User: How does a small protein grip a surface where acidic side chains, which favor water, lie among aromatic rings, which favor being covered? My target is a cysteine-rich CPCC domain-containing protein from Archangiaceae.

Target: MRREQLVRLIAREVVARRPPHEKLSGLYEYWGWDEDSPDWWRLPSSVRQEMLQRPGSPPKLWRSTYDTFFEIAEEEARKLVRNEALLAEARELGVEVDRVEGAPASAEPCPCCGFRTFEWRGEYDVCPVCSWEDDGGEDAFDDGPEKLARFSSPNHMTRAEYRRQYERQREEALHSGDPERLHKYERFPR

Starting minibinder: SRTVTEIEVDGARVRVLRRNFGTKLVIVRGDQAVVYFFRPDGSAYVIRARNRSPEMDEIARRVMR

Predicted structure:
């Protein structure tokens, strides 16, 4: 199975299991797309029409035609996830799959933990593994001690301090028996 | 699924990251840095701020307008 197909099946299953009232309460986050939106044409035609007519007025009643917004969001959330982790999630969801072909999207290593969690650097995204906030710059995972000792304003400490804190938390999580959720991404250098 | 543009406005470096689910605007000027998020409907909020000023908010409005 191609990776993109598996991610789509997982996303569909995850969204189908989500209560309609939770989806409805979150719909305002997506309402207002137009023809310039990259995945505009994936939306049902009825949804596109409704949104063009009332761009500032998200629906007050749930319809399953709105599921596509959330399915696209769940696909984007898995762009960087390892194939083995996708297979594990698929099995938990009861999605039938033997093998996965393709690779995760290209990503740069987190300068703190080294997992490939940043598709783009310098966007103030938060690493899903160690919670490091990326304010950009030339930071690299394998930087020397002088760069590691520089204070990071958004992280409220040096990268060296943050890395030590993360490693302690990781050791505690491994002892508590919940390590699998920490390692669903590829790691630098591989 | 994404468009990235980098420009300079009034001495500030501005990155515009357009996606399905909104546009992130990263504005840096000296020791000032603000990250805005604009929903598809045009409403906005600040994700992060360091030394935020009215001038940075005006740059954001000009770029998004």
């Amino acid at each position: 199975m191609r990776r993109e197909q598996l991610v789509r099946l997982i996303a569909r299953e995850v969204v189908a299991r989500r209560p309609p009232h939770e989806k409805l309460s979150g719909l305002y986050e997506y309402w207002g797309w137009d023809e310039d939106s990259p995945d505009w044409w994936r939306l049902p035609s009825s949804v596109r029409q409704e949104m063009l007519q009332r761009p500032g007025s998200p629906p007050k009643l749930w319809r399953s035609t709105y599921d596509t917004f959330f399915e696209i969001a769940e696909e984007e959330a898995r762009k960087l996830v390892r194939n083995e982790a996708l297979l594990a999630e698929a099995r938990e969801l009861g999605v039938e799959v033997d093998r996965v072909e393709g690779a995760p999207a290209s990503a740069e290593p987190c300068p703190c933990c080294g997992f490939r969690t940043f598709e783009w650097r310098g966007e103030y995204d938060v690493c899903p593994v160690c919670s490091w906030e990326d304010d950009g710059g030339e930071d690299a995972f394998d930087d020397g001690p002088e760069k590691l000792a520089r204070f990071s304003s958004p992280n409220h400490m040096t990268r060296a301090e943050y890395r030590r804190q993360y490693e302690r938390q990781r050791e505690e999580a491994l002892h508590s028996g919940d390590p699998e959720r920490l390692h669903k991404y590829e790691r630098f250098p591989r | 699924s994404r468009t990235v543009t980098e420009i300079e406005v009034d001495g500030a470096r501005v990155r515009v990251l357009r996606r399905n689910f909104g546009t992130k605007l990263v504005i840096v000027r000296g020791d000032q840095a603000v990250v805005y998020f604009f929903r598809p409907d045009g409403s906005a909020y600040v994700i992060r701020a360091r030394n935020r000023s009215p001038e940075m908010d005006e740059i954001a409005r000009r770029v998004m307008r």

Advisor: It can pair charges and cover rings. At the start, binder R2 and K24 form salt bridges with target E123 and D125, while binder N20, F21 and P40 gather around target W33. All structures and binding outcomes here are computed, with no experiment behind them.

User: The first trial is A33E. Does it make a tighter or a looser binder?

Advisor: Much tighter, by prediction, so it becomes the working design. Alanine on binder strand 4 hardly reaches target Y124, whereas the longer glutamate hydrogen-bonds to it. Binder K24 also gains a bond to that tyrosine's backbone, and binder R2 and R19 gain packing against target E123 and W120. The benefit may come from this wider settling as much as from glutamate's own bond.

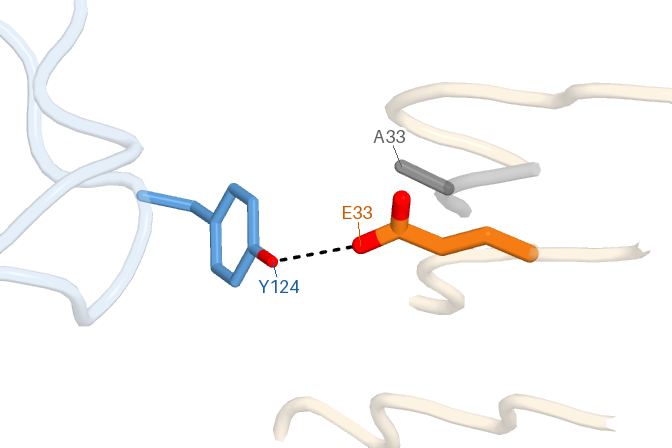
A33E beside target Y124, with the old side chain gray, the new one orange and the target blue. Dashes in these pictures mark polar contacts in a single prediction; the text counts only contacts that most of the models share.

User: Is N20H+F21Y likely to make the binder stickier?

Advisor: No, it is predicted to be far less sticky. In the binder's loop, N20 hydrogen-bonds to target W33, D39 and E76, and F21 nestles among target Y30, W33, I72, A73 and E76. The variant has no reliable pose. A bulky imidazole or an added hydroxyl may fit poorly here, but their effects cannot be separated.

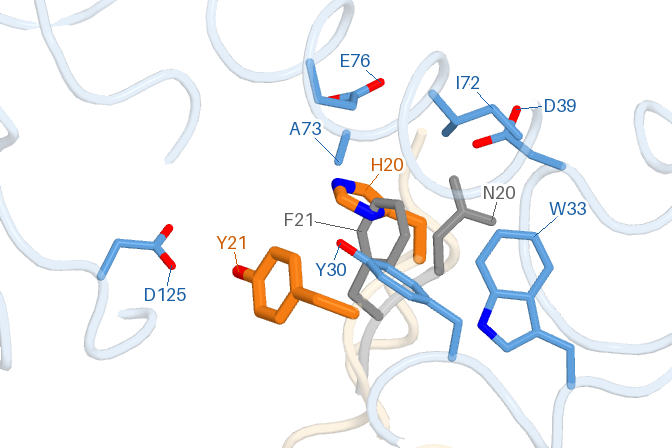
N20H+F21Y with target Y30, W33, D39, I72, A73 and E76.

User: Does binding get better or worse with R2F?

Advisor: Far worse, the prediction says. Arginine near the binder's N-terminus lies against target W120 and forms a salt bridge with E123. Phenylalanine could cover a ring but cannot pair with a carboxylate, which may be why no dependable complex emerges.

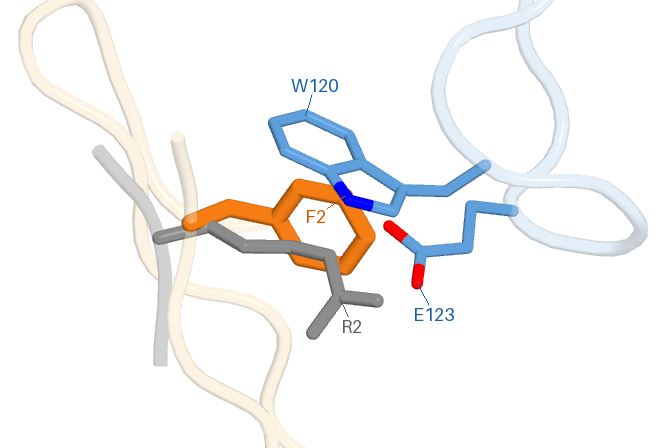
R2F laid onto the earlier design's pose, near target W120 and E123.

User: Against the working design, is R2L+N20S+P40A tighter or looser?

Advisor: Much looser in the modelling, with no trustworthy placement. These loop mutations remove the charge facing target E123, shorten the side chain that bonds to target D39, and take away the proline resting on target Y30, G32 and W33. Any of them could contribute.

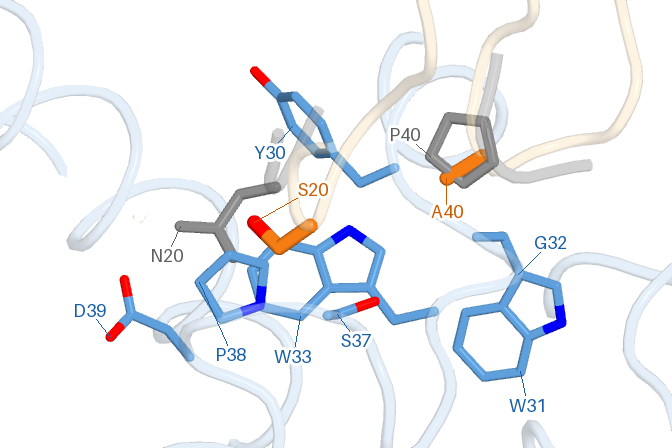
N20S and P40A laid onto the earlier design's pose, near target Y30, G32, W33 and D39.

User: Would L17I make it stickier?

Advisor: No, predicted binding is about the same, and the working design keeps leucine. Both isomers lean from strand 2 against target E123, so moving the branch point seems to matter little.

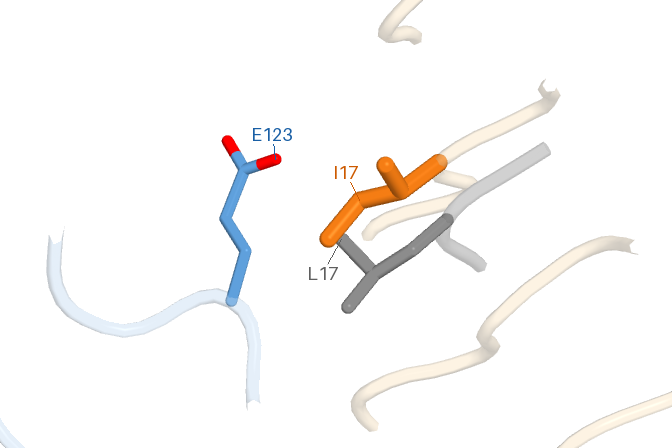
L17I beside target E123.

User: Is binding better or worse with L17I+R19T?

Advisor: It is expected to be far worse. Binder I17 still meets target E123. But R19, also on strand 2, covers target W120 and pairs with both E123 and D125, while threonine only grazes target S37 and P38. Binder N20 also loses its bond to target E76. Since L17I alone is neutral, R19T is the likely cause.

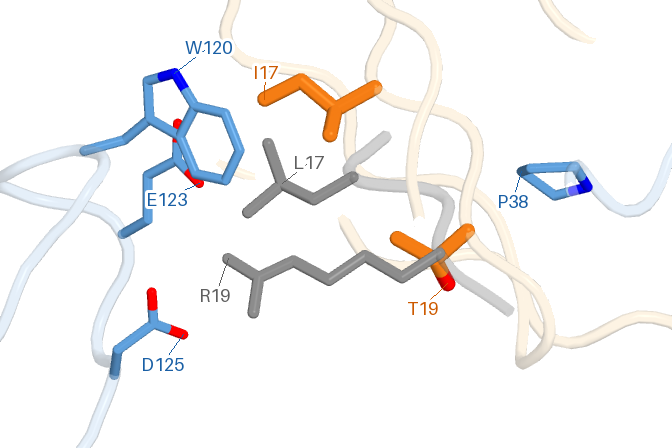
L17I+R19T with target P38, W120, E123 and D125.

User: Does L17I+V26I+R48S bind more tightly or more loosely?

Advisor: More tightly, as computed, and all three mutations join the working design. Binder I17 keeps its contact with target E123. On strand 3, valine meets target Y124, while the larger isoleucine spans E123 too. On strand 5, serine gives up arginine's salt bridge to target E133 and its contact with P154 but stays against Y124, which binder I47 now also touches. Closer packing around that tyrosine may outweigh the lost charge pair, though no single mutation can take the credit.

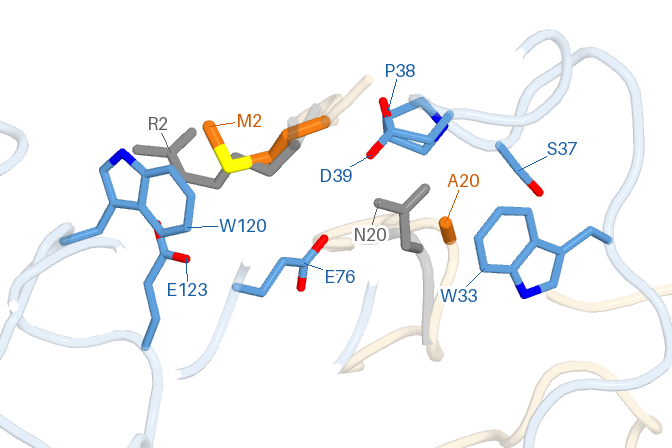

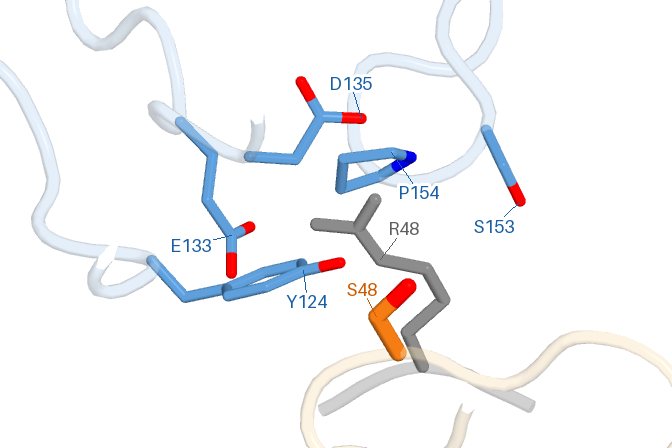

R48S with target Y124, E133 and P154.

User: Should I17V+R19T+N20D be stickier?

Advisor: No, far less sticky by prediction. The smaller V17 scarcely reaches target E123, and T19 loses arginine's contacts with target W120, E123 and D125. Binder D20 keeps the backbone bonds, but loses those to the side chains of target D39 and E76 and sets a negative charge beside D39. Lost attraction and new repulsion plausibly add up.

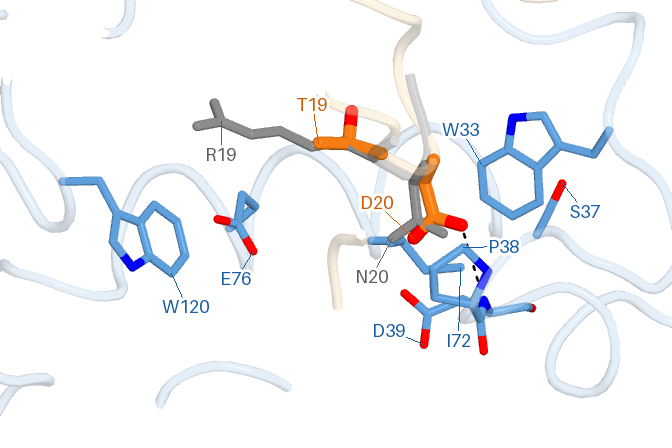
N20D and R19T with target W33, P38, D39, E76 and W120.

User: Does R2P improve or worsen binding?

Advisor: It greatly worsens predicted binding. Proline still touches target W120 but has no salt bridge to E123, and binder R19, K24 and I26 lose contacts with target D125 or Y124. A new salt bridge from binder R18 to target D34 does not compensate. Together with R2F, this suggests that position 2 needs charge as well as packing.

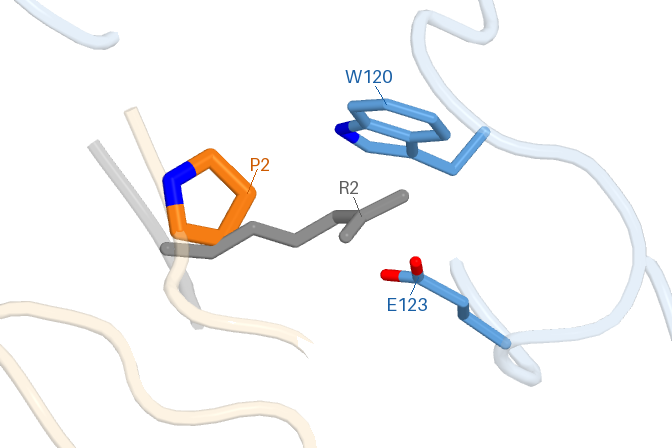
R2P beside target W120 and E123.

User: Is V4Y+I17R+E33W a tighter or a looser binder?

Advisor: Looser, as modelled. On strand 1, valine brushes target E123, and tyrosine finds no stable partner. Binder R17 reaches target W120 and pairs with E123, but binder R2 loses its own bridge there, perhaps through competition. Binder W33 trades glutamate's hydrogen bond for packing against target Y124 and P154, while binder K24 and D41 lose bonds to the target backbone. New contacts can come at the expense of existing ones.

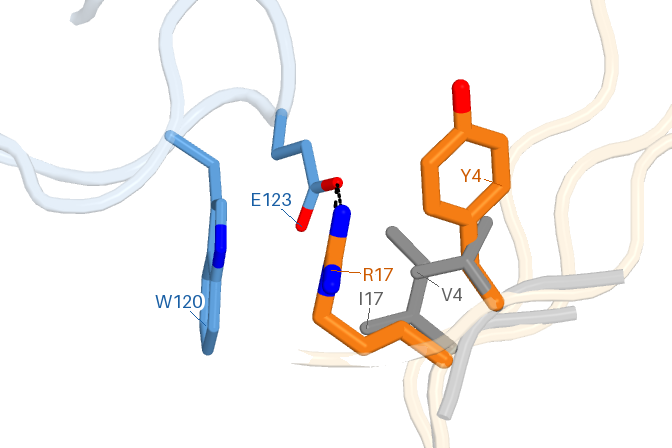
I17R and V4Y with target W120 and E123.

User: Is I17H+F21M+E33Y likely to be stickier?

Advisor: No, it is computed to be less sticky. Binder M21 touches target E29 and Y30, giving up phenylalanine's contacts with W33, I72, A73 and E76. Binder H17 adds contact with target W120 and a hydrogen bond to E123, as binder R2 loses its hold on both. Binder Y33 rests against target Y124 without the former hydrogen bond. Losing the phenyl ring is one plausible cost among several.

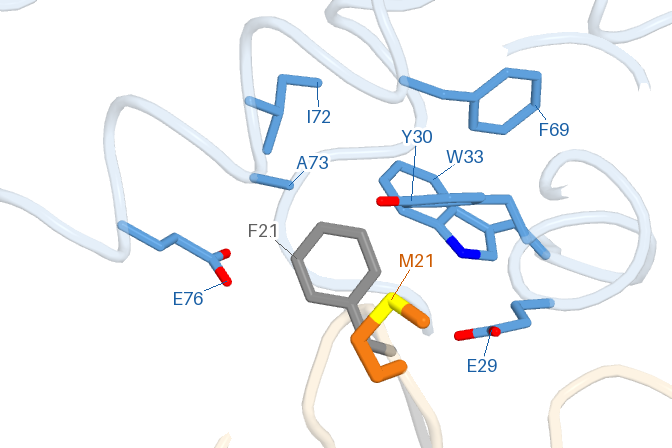
F21M with target E29, Y30, W33, I72, A73 and E76.

User: Does binding get worse or better with E33V+D41N?

Advisor: Better, by prediction, and both mutations enter the working design. Binder loop residue 41 keeps its backbone bond to target W31, and asparagine adds a bond to the backbone of target Y28, plausibly because its amide can donate where aspartate cannot. Binder V33 hardly contacts target Y124, so glutamate's hydrogen bond appears dispensable in this combination.

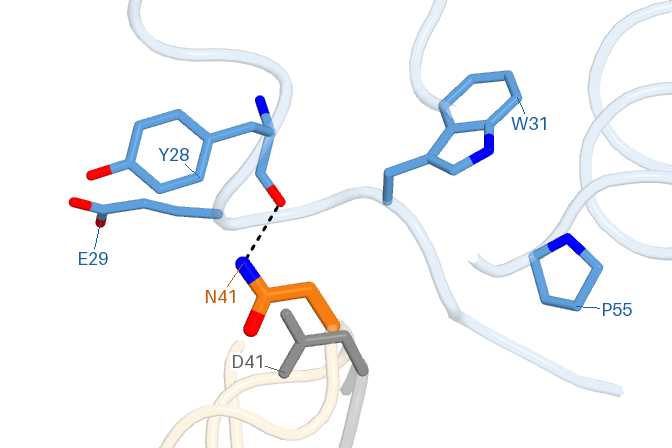
D41N with target Y28, E29 and W31.

User: Relative to that, is N20D+N41D tighter or looser?

Advisor: The prediction is looser. Both binder amides become carboxylates facing an acidic target. D20 sits near the like charge of target D39 and no longer bonds to E76, while D41 loses the bonds to target Y28 and W31. Both changes may hurt.

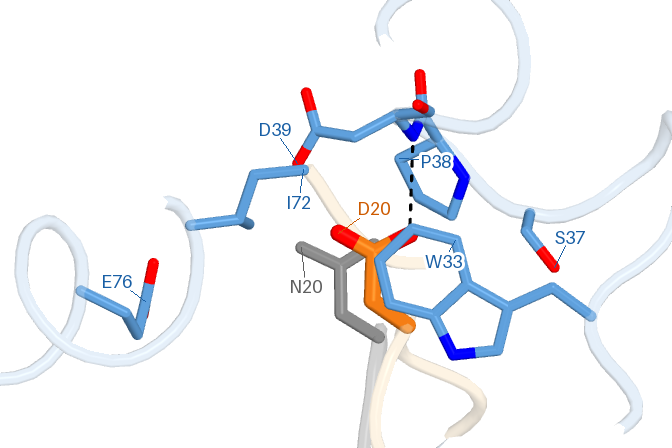
N20D with target W33, P38, D39 and E76.

User: Would S1T+N20D+F21H make the binder stickier?

Advisor: No, it is expected to be less sticky. At the binder's tip, threonine meets target P38 more fully than serine does. However, binder D20 again crowds the charge of target D39, and H21 only skims target E29 and Y30. The more polar histidine seems a poor substitute for phenylalanine in that largely nonpolar patch.

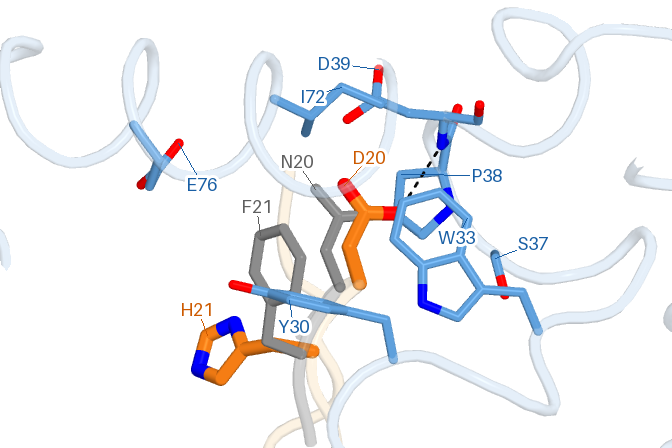
N20D and F21H with target Y30, W33, D39, I72 and E76.

User: Is binding better or worse with I17Y+R18H+I47Y?

Advisor: Worse, as computed. Binder Y17 keeps the contact with target E123, and Y47 turns a faint contact with target Y124 into packing and a backbone bond, though binder K24 loses its bond there. On strand 2, H18 forfeits arginine's salt bridge to target D34 and hydrogen bonds to D36 and S37. Binder R39 also loses its bridge to target E29. These losses probably outweigh the gains.

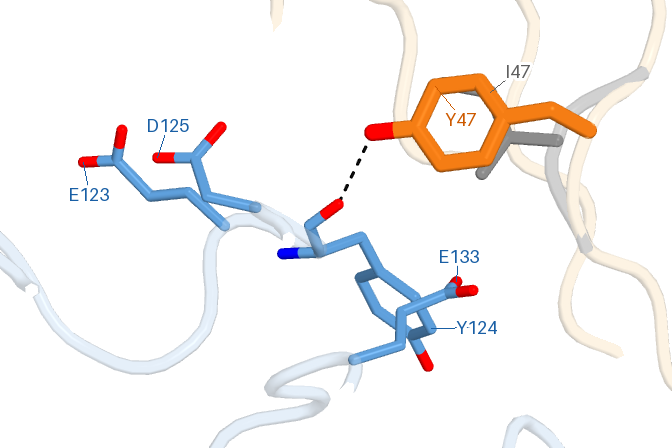
I47Y with target E123, Y124, D125 and E133.

User: Which design ranks highest overall?

Advisor: The one carrying L17I+V26I+A33V+D41N+R48S relative to the start, which it far surpasses in predicted binding.

Its sequence: SRTVTEIEVDGARVRVIRRNFGTKLIIVRGDQVVVYFFRPNGSAYVISARNRSPEMDEIARRVMR

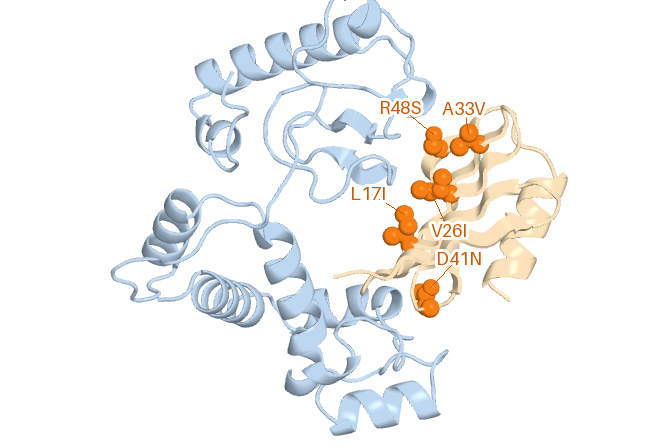
The final complex, with the target pale blue, the binder pale orange and side chains that differ from the start as orange spheres.

User: What does this target want from a binder?

Advisor: The predictions favor positive side chains at its acidic patches: binder R2, R19 and K24 around target E123 and D125, R18 at target D34, and R39 at target E29. The evidence is clearest for R2 and R19, which also cover target W120.

Around target Y30 and W33, they favor binder F21 and P40 for packing, with neutral amides at 20 and 41 for hydrogen bonds, although these preferences rest on combined mutations. Near target E123 and Y124, modest side chains serve: leucine or isoleucine at binder 17, isoleucine at 26, valine at 35 and serine at 48.

They disfavor removing those key arginines, placing a carboxylate beside target D39, and replacing binder F21. Variants with large aromatics at binder 17, 26, 33 or 47 also rank lower, always alongside other mutations, so any added contact should be weighed against what is lost around it.